User: The target is enhancer of rudimentary homolog from Coccomyxa: MEKSHTIVLIQRTQAKNSRTFLDYESLSGAVDGICALFERDLKEKYPHQRELTYDVQQLFTWLDRLHDLSALVFDARLTAYLPFNKAWVKEKMLKQLQRQAGVR
The starting nanobody is: QVQLQESGGGLVEAGGSLRLSCLGSGLYLFRPRYGWFRQAPGKEREFVASIFLVLNITNYADSVKGRFTISRDNAKNTVYLQMSSLKPEDTAVYYCAGRRFRSPAVWGQGTQVTVSS

In silico complex, binder last:
Amino acid sequence: MEKSHTIVLIQRTQAKNSRTFLDYESLSGAVDGICALFERDLKEKYPHQRELTYDVQQLFTWLDRLHDLSALVFDARLTAYLPFNKAWVKEKMLKQLQRQAGVR
Amino acid sequence: QVQLQESGGGLVEAGGSLRLSCLGSGLYLFRPRYGWFRQAPGKEREFVASIFLVLNITNYADSVKGRFTISRDNAKNTVYLQMSSLKPEDTAVYYCAGRRFRSPAVWGQGTQVTVSS
């Protein structure tokens, strides 16, 4: 599953034309990609600050403000994509950030 | 480019306290880990403390647990090392380091801490 092709489905606002998808070669890449979307939004909001940081609560609050977020993760055994909701995505993000915290 | 500048080193008596500062500058450093390392003459550089900012998770070398505290002021883009109950064996050059996951560490120039008996 960590190496599985992953499609992230996003609707940023209530407007249906805000729907998009992003695909990644792995679940880990998808998690990093979602973090990067939030990071891009922070840069756009604070374009004159040379260094921006955030904590996980800010990241999760941002995720909760999205109208919709889900993931499709390829399962090689089933040769099909399994659907996962925002809560599952948050869990995977927290675990990945925890692994990053353990790297010296 | 991220640049790190340490300050706050000096001479202090055993049992005393000192606060080191590490001022960071650079572009859009997300999900950083900052750390303090030290090197005494004739010894290898050793880990002292680290903080992973996204989760606010700290780690300490056993030799400094309970005496040193790492912290971060995001508004000032500064990482601190509060040192208390200092011992002569804490004498070293202290280095600040910062990195993102899978990126090379960026190091400061170091600041000397000398603890007299």
How does it sit?

Model: Every structure and outcome here comes from prediction, with no binding measurements behind it. Numbering runs sequentially along each chain, without an antibody scheme.

In the nanobody's CDR1, Phe30 lies against target Glu39, Leu42, Lys43, Leu52 and Tyr54, while Arg31 forms salt bridges with target Asp32 and Glu39. In CDR2, Phe52, Val54 and Leu55 gather around target Leu97, on a helix. CDR3 reaches the target's C-terminal end.

User: What happens with tryptophan in place of Tyr28, in CDR1?

Model: The mutant performs about the same in silico, so the parent sequence stays. The larger ring keeps tyrosine's contacts with target Lys43, Arg50 and Leu52 and adds Pro47, Gln49 and Glu51. Covering more of this loop brings no evident benefit.

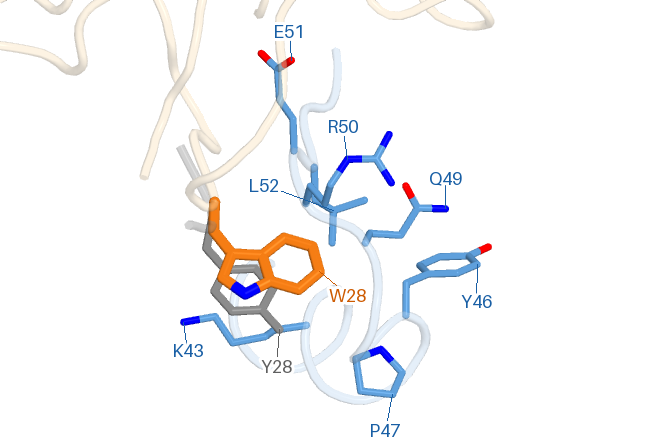
Tryptophan in place of Tyr28 near target Lys43 and Leu52, with the old side chain gray, the new one orange and target residues blue. The close-ups each come from a single predicted structure, whose polar contacts are dashed; the text goes by what most predictions agree on, which may be fewer bonds.

User: And alanine in place of Arg33?

Model: The in silico result is essentially unchanged, and arginine stays. It hydrogen bonds to the backbone of target Gln100, Ala101 and Val103, whereas alanine makes no lasting contact. Those bonds seem dispensable, perhaps because water serves this end of the target equally well.

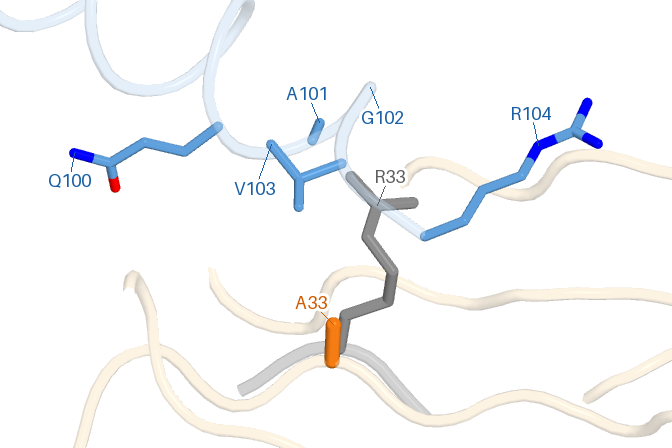
Alanine in place of Arg33, beside target Gln100, Ala101 and Val103.

User: What about glycine in place of Leu29?

Model: This mutant outperforms the parent sequence in silico and replaces it. Leucine rests on target Glu51; glycine only grazes target Leu52, and binder Phe101 now meets target Asp32. A greasy side chain is a poor partner for glutamate, and glycine's flexibility may also help the loop settle.

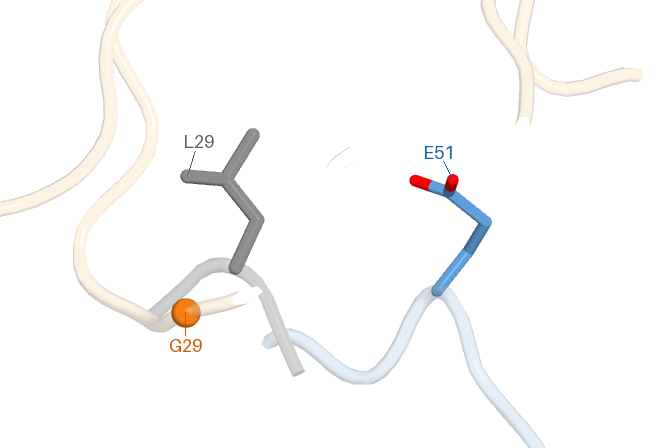
Glycine in place of Leu29, next to target Glu51.

User: Arginine in place of Pro32?

Model: It underperforms in silico and is dropped. Proline touches target Thr53, while arginine forms a salt bridge with target Glu39 and a hydrogen bond to Gln100. However, binder Arg31 loses its bridges to Asp32 and Glu39, so the new arginine appears to displace its neighbour.

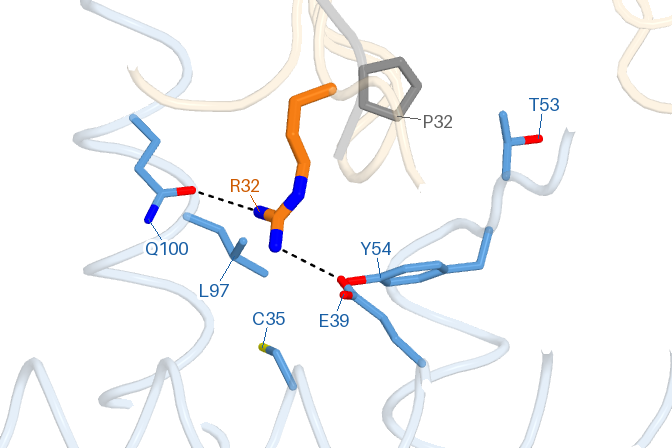
Arginine in place of Pro32, among target Glu39, Thr53 and Gln100.

User: Does isoleucine in place of Leu27 matter?

Model: The two come out level in silico, so leucine remains. Either residue hydrogen bonds to target Glu51 through its backbone, which a change in side-chain branching leaves intact.

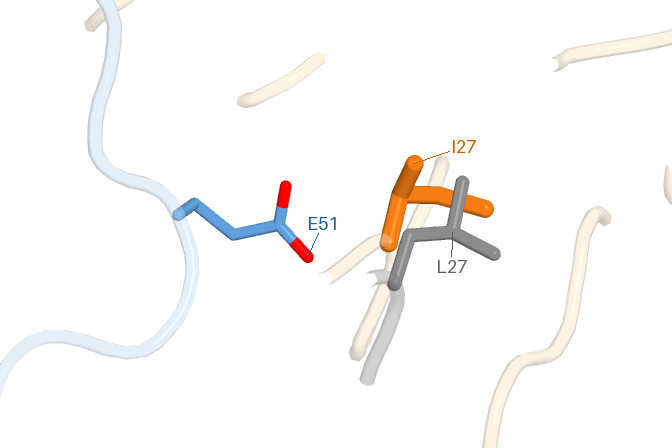
Isoleucine in place of Leu27, by target Glu51.

User: Suppose we combine tyrosine in place of Leu27, histidine in place of Tyr28 and leucine in place of Phe30.

Model: That mutant underperforms badly in silico and is discarded. Position 27 loses its bond to target Glu51, and position 28 its bond to Arg50. Leu30 keeps target Glu39 but leaves Leu42, Leu52 and Tyr54. CDR1 seems to loosen broadly, though this mutant alone cannot apportion the blame.

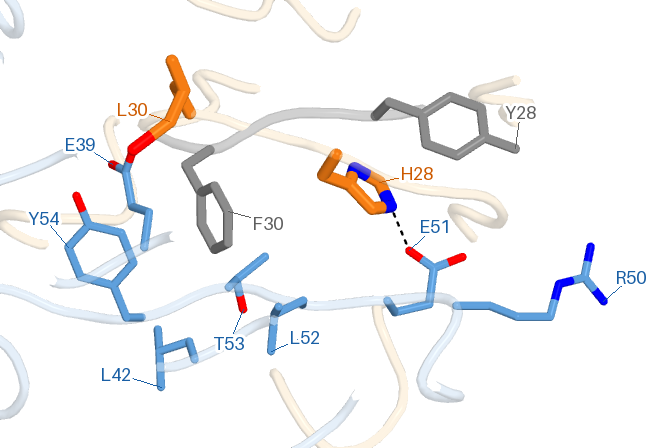
Leucine in place of Phe30 and histidine in place of Tyr28, near target Glu39, Arg50 and Tyr54.

User: How about tyrosine in place of Phe30, proline in place of Arg33 and alanine in place of Arg99?

Model: Together they underperform by a wide margin in silico, and none is kept. No reliable binding arrangement emerges. Tyrosine could push a hydroxyl toward target Leu42 and Leu52, and proline could distort CDR1; Arg99, in CDR3, only skims target Arg104 to begin with. The effects cannot be separated.

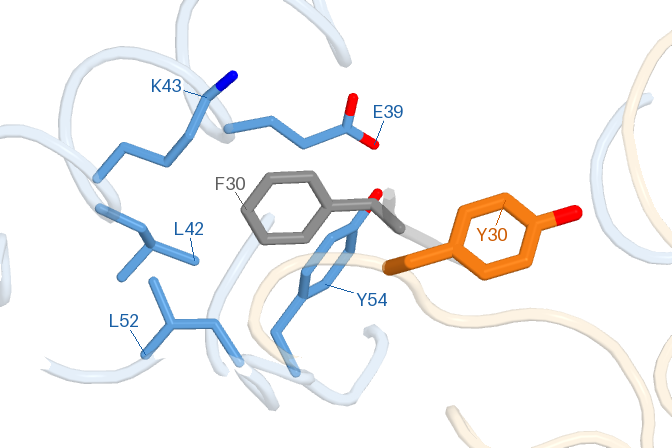
Tyrosine in place of Phe30, overlaid on the parent sequence's pose near target Leu42, Leu52 and Tyr54.

User: In CDR2, what does tyrosine in place of Val54 do?

Model: In silico it underperforms heavily, so valine stays. Valine nestles among target Tyr54, Asp55, Val56 and Leu97, with a backbone hydrogen bond to Val56. The mutant has no dependable placement, suggesting that the ring is too large for a spot where the backbones meet.

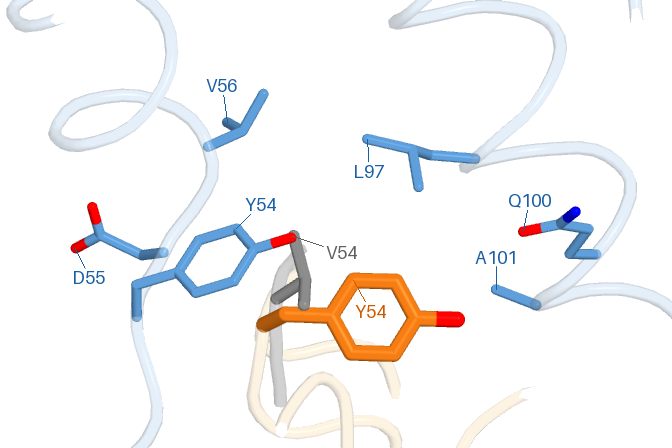
Tyrosine in place of binder Val54, beside target Tyr54, Val56 and Leu97.

User: And valine in place of Ile57?

Model: It makes no appreciable difference in silico and is not adopted. Both side chains touch target Ala101, so isoleucine's extra carbon seems unnecessary.

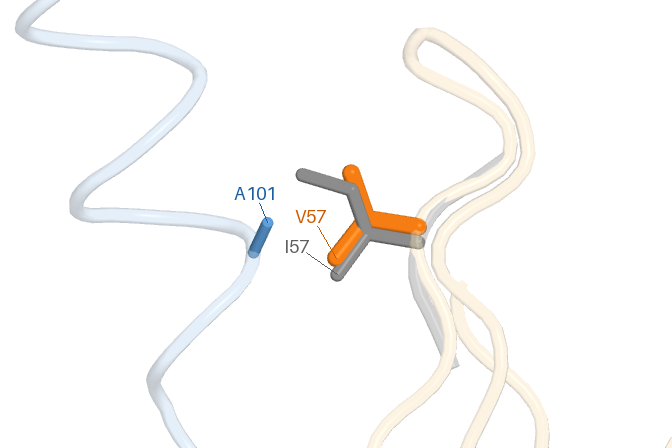
Valine in place of Ile57, against target Ala101.

User: Take arginine in place of Tyr34, glutamate in place of Phe52 and arginine in place of Leu55.

Model: The parent sequence stays, as this mutant greatly underperforms in silico. Tyr34 only brushes target Glu51, but Phe52 and Leu55 cover target Leu97 and, between them, Val56 and Ala101. Charges on that nonpolar surface may explain why the complex becomes uncertain, although no mutation is isolated.

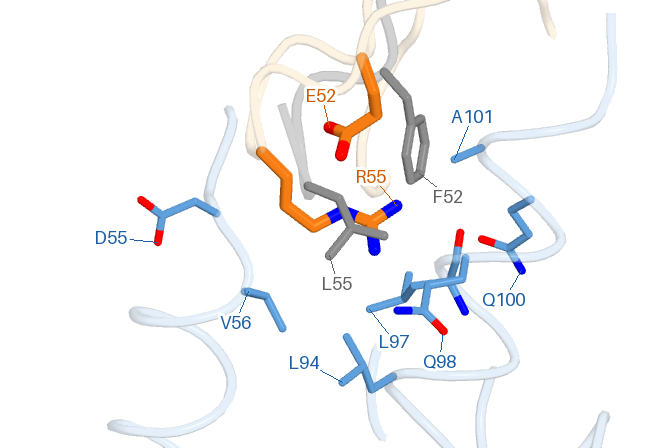
Arginine in place of Leu55 and glutamate in place of Phe52, overlaid on the parent sequence's pose near target Val56, Leu97 and Ala101.

User: What about leucine in place of Phe30 by itself?

Model: It underperforms sharply in silico and is rejected. Leucine still reaches target Glu39, Leu52 and Tyr54 but loses Leu42. It may fit this patch less well than a flat ring, though the contact change is modest for such a drop. This mutation could account for much of the loss in the earlier combination containing it.

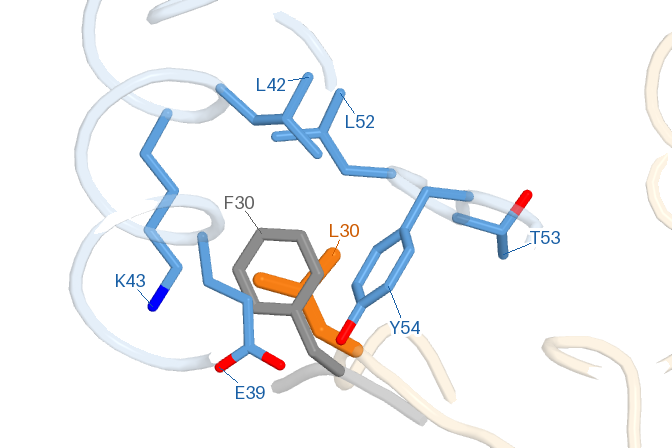
Leucine in place of Phe30, among target Glu39, Leu42, Leu52 and Tyr54.

User: Now serine in place of Gly29, methionine in place of Leu53 and tyrosine in place of Leu55?

Model: This set strongly underperforms in silico and is left behind. The prediction settles on no clear complex. Gly29 and Leu53 have only glancing contacts, whereas Leu55 fits against target Val56, Leu97 and Gln98. Tyrosine might crowd that site, but either other mutation could alter a loop's shape.

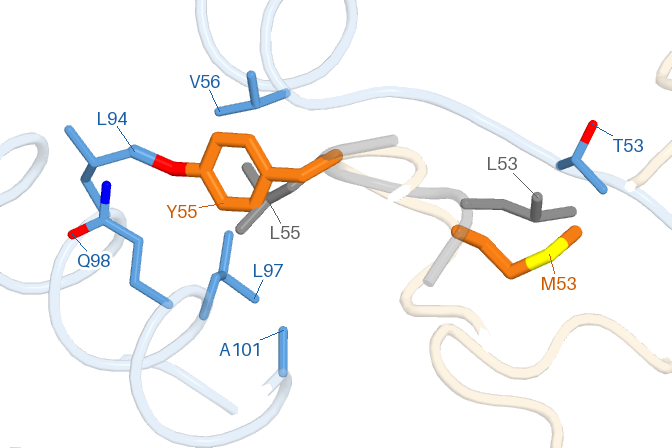
Tyrosine in place of Leu55 and methionine in place of Leu53, near target Thr53, Val56 and Leu97.

User: What of leucine in place of Gly26, leucine in place of Phe52 and histidine in place of Arg102?

Model: In silico the mutant underperforms severely, and the parent sequence stands. Gly26's backbone bond to target Glu51, Phe52's packing on Leu97 and Ala101, and Arg102's salt bridge with Asp32 are all at stake; mostly neutral histidine is a poor substitute in a salt bridge. Without a trustworthy structure, the cause stays open.

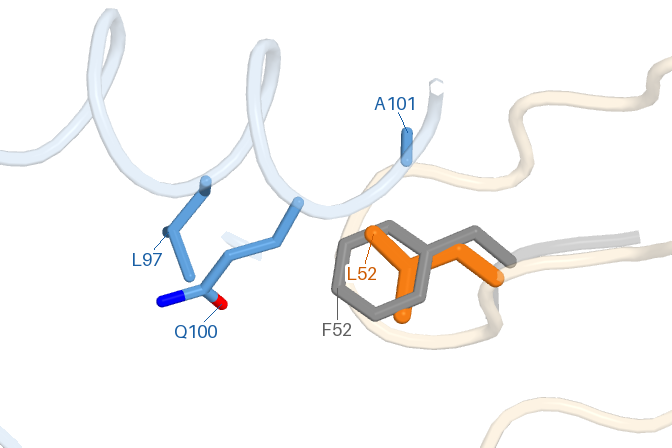
Leucine in place of Phe52, near target Leu97, Gln100 and Ala101.

User: And glycine in place of Leu53?

Model: It underperforms drastically in silico, so leucine is retained. Leucine makes only slight contact with target Thr53 and Tyr54, yet the mutant finds no convincing fit. The contacts do not explain this; glycine may make CDR2 too flexible to position its neighbours.

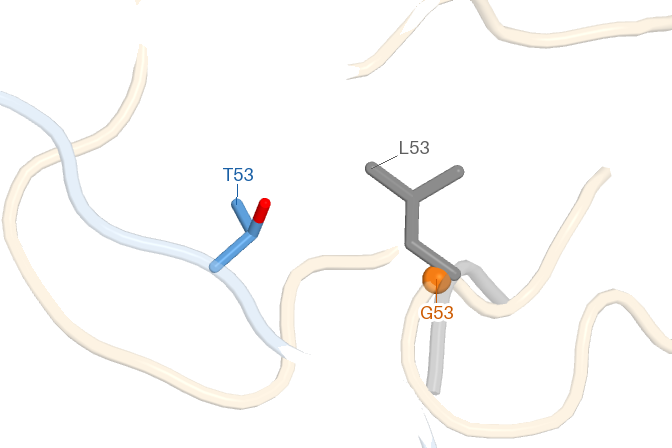
Glycine in place of Leu53, by target Thr53.

User: Consider threonine in place of Tyr28, valine in place of Phe30 and arginine in place of Pro32.

Model: The combination outperforms in silico and becomes the parent sequence. Thr28 touches target Arg50 without tyrosine's hydrogen bond. Val30 gives up Leu42 but meets Glu39, Lys43, Leu52 and Tyr54. Arg32 pairs with target Glu39 and hydrogen bonds to Tyr54 and Gln100, again at the expense of Arg31's salt bridges.

This time, binder Gly29 gains backbone hydrogen bonds with target Arg50 and Leu52. The smaller side chains may let the backbones approach, offsetting the cost of Arg32 seen alone, but the credit belongs to the set.

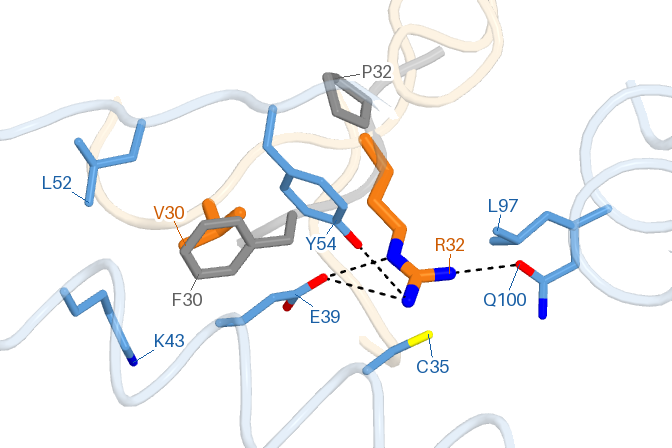
Valine in place of Phe30 and arginine in place of Pro32, near target Glu39, Tyr54 and Gln100.

User: What does serine in place of Arg31 do now?

Model: It outperforms the new parent sequence in silico and is carried forward. Arg31, now without its salt bridges, merely rests on target Glu51. Serine keeps that contact and the backbone bond with target Leu52, and adds a hydrogen bond to Glu51. A short hydroxyl seems better placed for this nearby carboxylate.

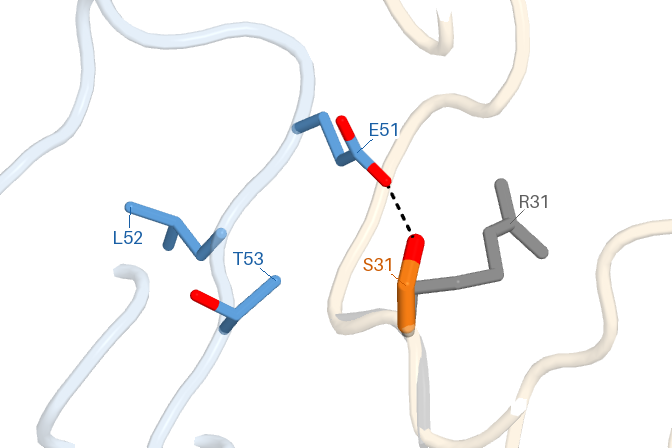
Serine in place of Arg31, beside target Glu51 and Leu52.

User: Asparagine in place of Arg32?

Model: Arginine stays, because the mutant underperforms in silico. Shorter and uncharged, asparagine loses the salt bridge with target Glu39 and the hydrogen bond to Gln100. Binder Arg100 picks up Glu39, but apparently does not compensate.

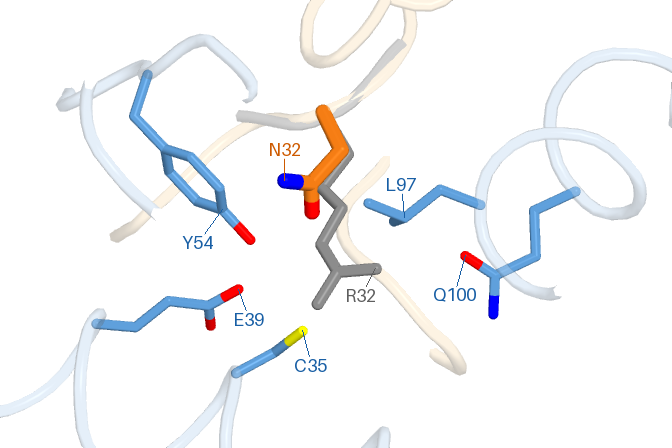
Asparagine in place of Arg32, near target Glu39, Tyr54 and Gln100.

User: How does tyrosine in place of Val54 fare in this background?

Model: Again it underperforms steeply in silico and is set aside. Valine's snug contact with target Tyr54, Val56 and Leu97 gives way to an unresolved complex. The repeat supports a size limit here, whichever CDR1 is present.

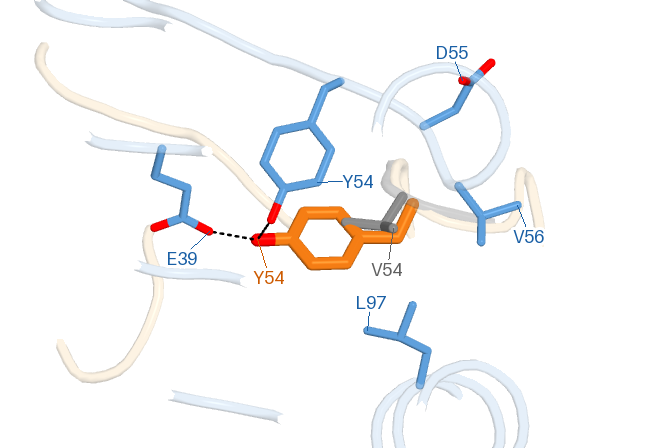
Tyrosine in place of binder Val54, among target Tyr54, Val56 and Leu97.

User: And threonine in place of Ile57?

Model: The mutant is on a par in silico, leaving the parent sequence unchanged. Threonine still touches target Ala101, so this contact seems to tolerate a small polar side chain too.

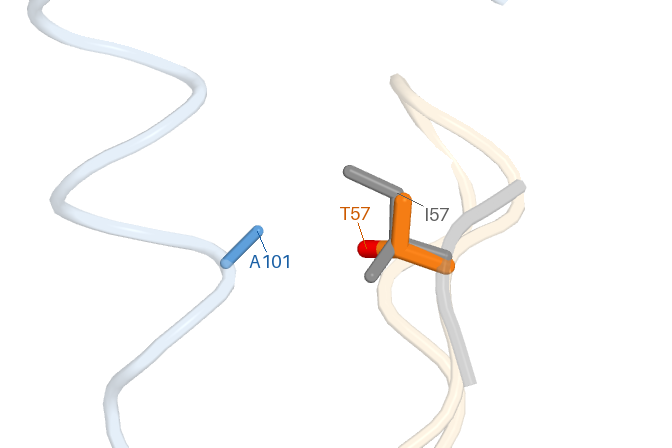
Threonine in place of Ile57, against target Ala101.

User: Which design is best overall, and what does this target want?

Model: The best carries Thr28, Gly29, Val30, Ser31 and Arg32. It far outperforms the start in silico, with a confidently predicted interface: QVQLQESGGGLVEAGGSLRLSCLGSGLTGVSRRYGWFRQAPGKEREFVASIFLVLNITNYADSVKGRFTISRDNAKNTVYLQMSSLKPEDTAVYYCAGRRFRSPAVWGQGTQVTVSS

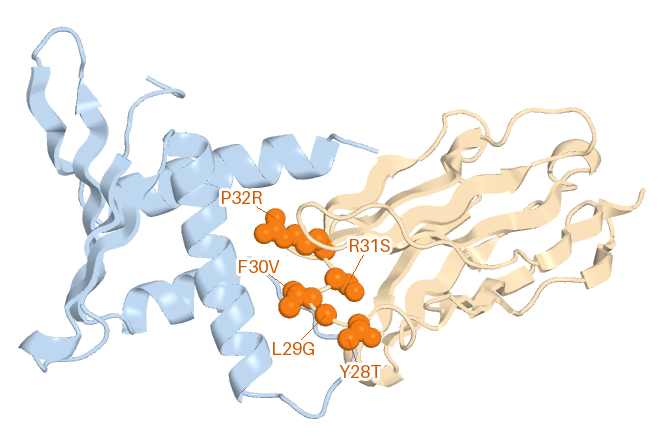
The final complex, with the target pale blue, the binder pale orange and side chains that differ from the start as orange spheres.

The predictions favor a compact CDR1 that pairs its backbone with the target loop from Arg50 to Leu52. That means glycine at binder position 29, serine at 31 for target Glu51, and arginine at 32 for target Glu39. Arg32 is favored in the company of Thr28 and Val30, with valine covering target Leu52 and Tyr54.

In CDR2, they favor nonpolar residues around target Val56, Leu97 and Ala101: small Val54, with Phe52 and Leu55, although those two are changed only in combinations. Leu53 is worth keeping despite its light contact. Position 57 accepts valine or threonine, and Arg33 appears dispensable in the starting design.

The predictions argue against tyrosine at 54, glycine at 53, asparagine at 32, leucine at 30 in the earlier loop and, less certainly, charges on the target's nonpolar patch.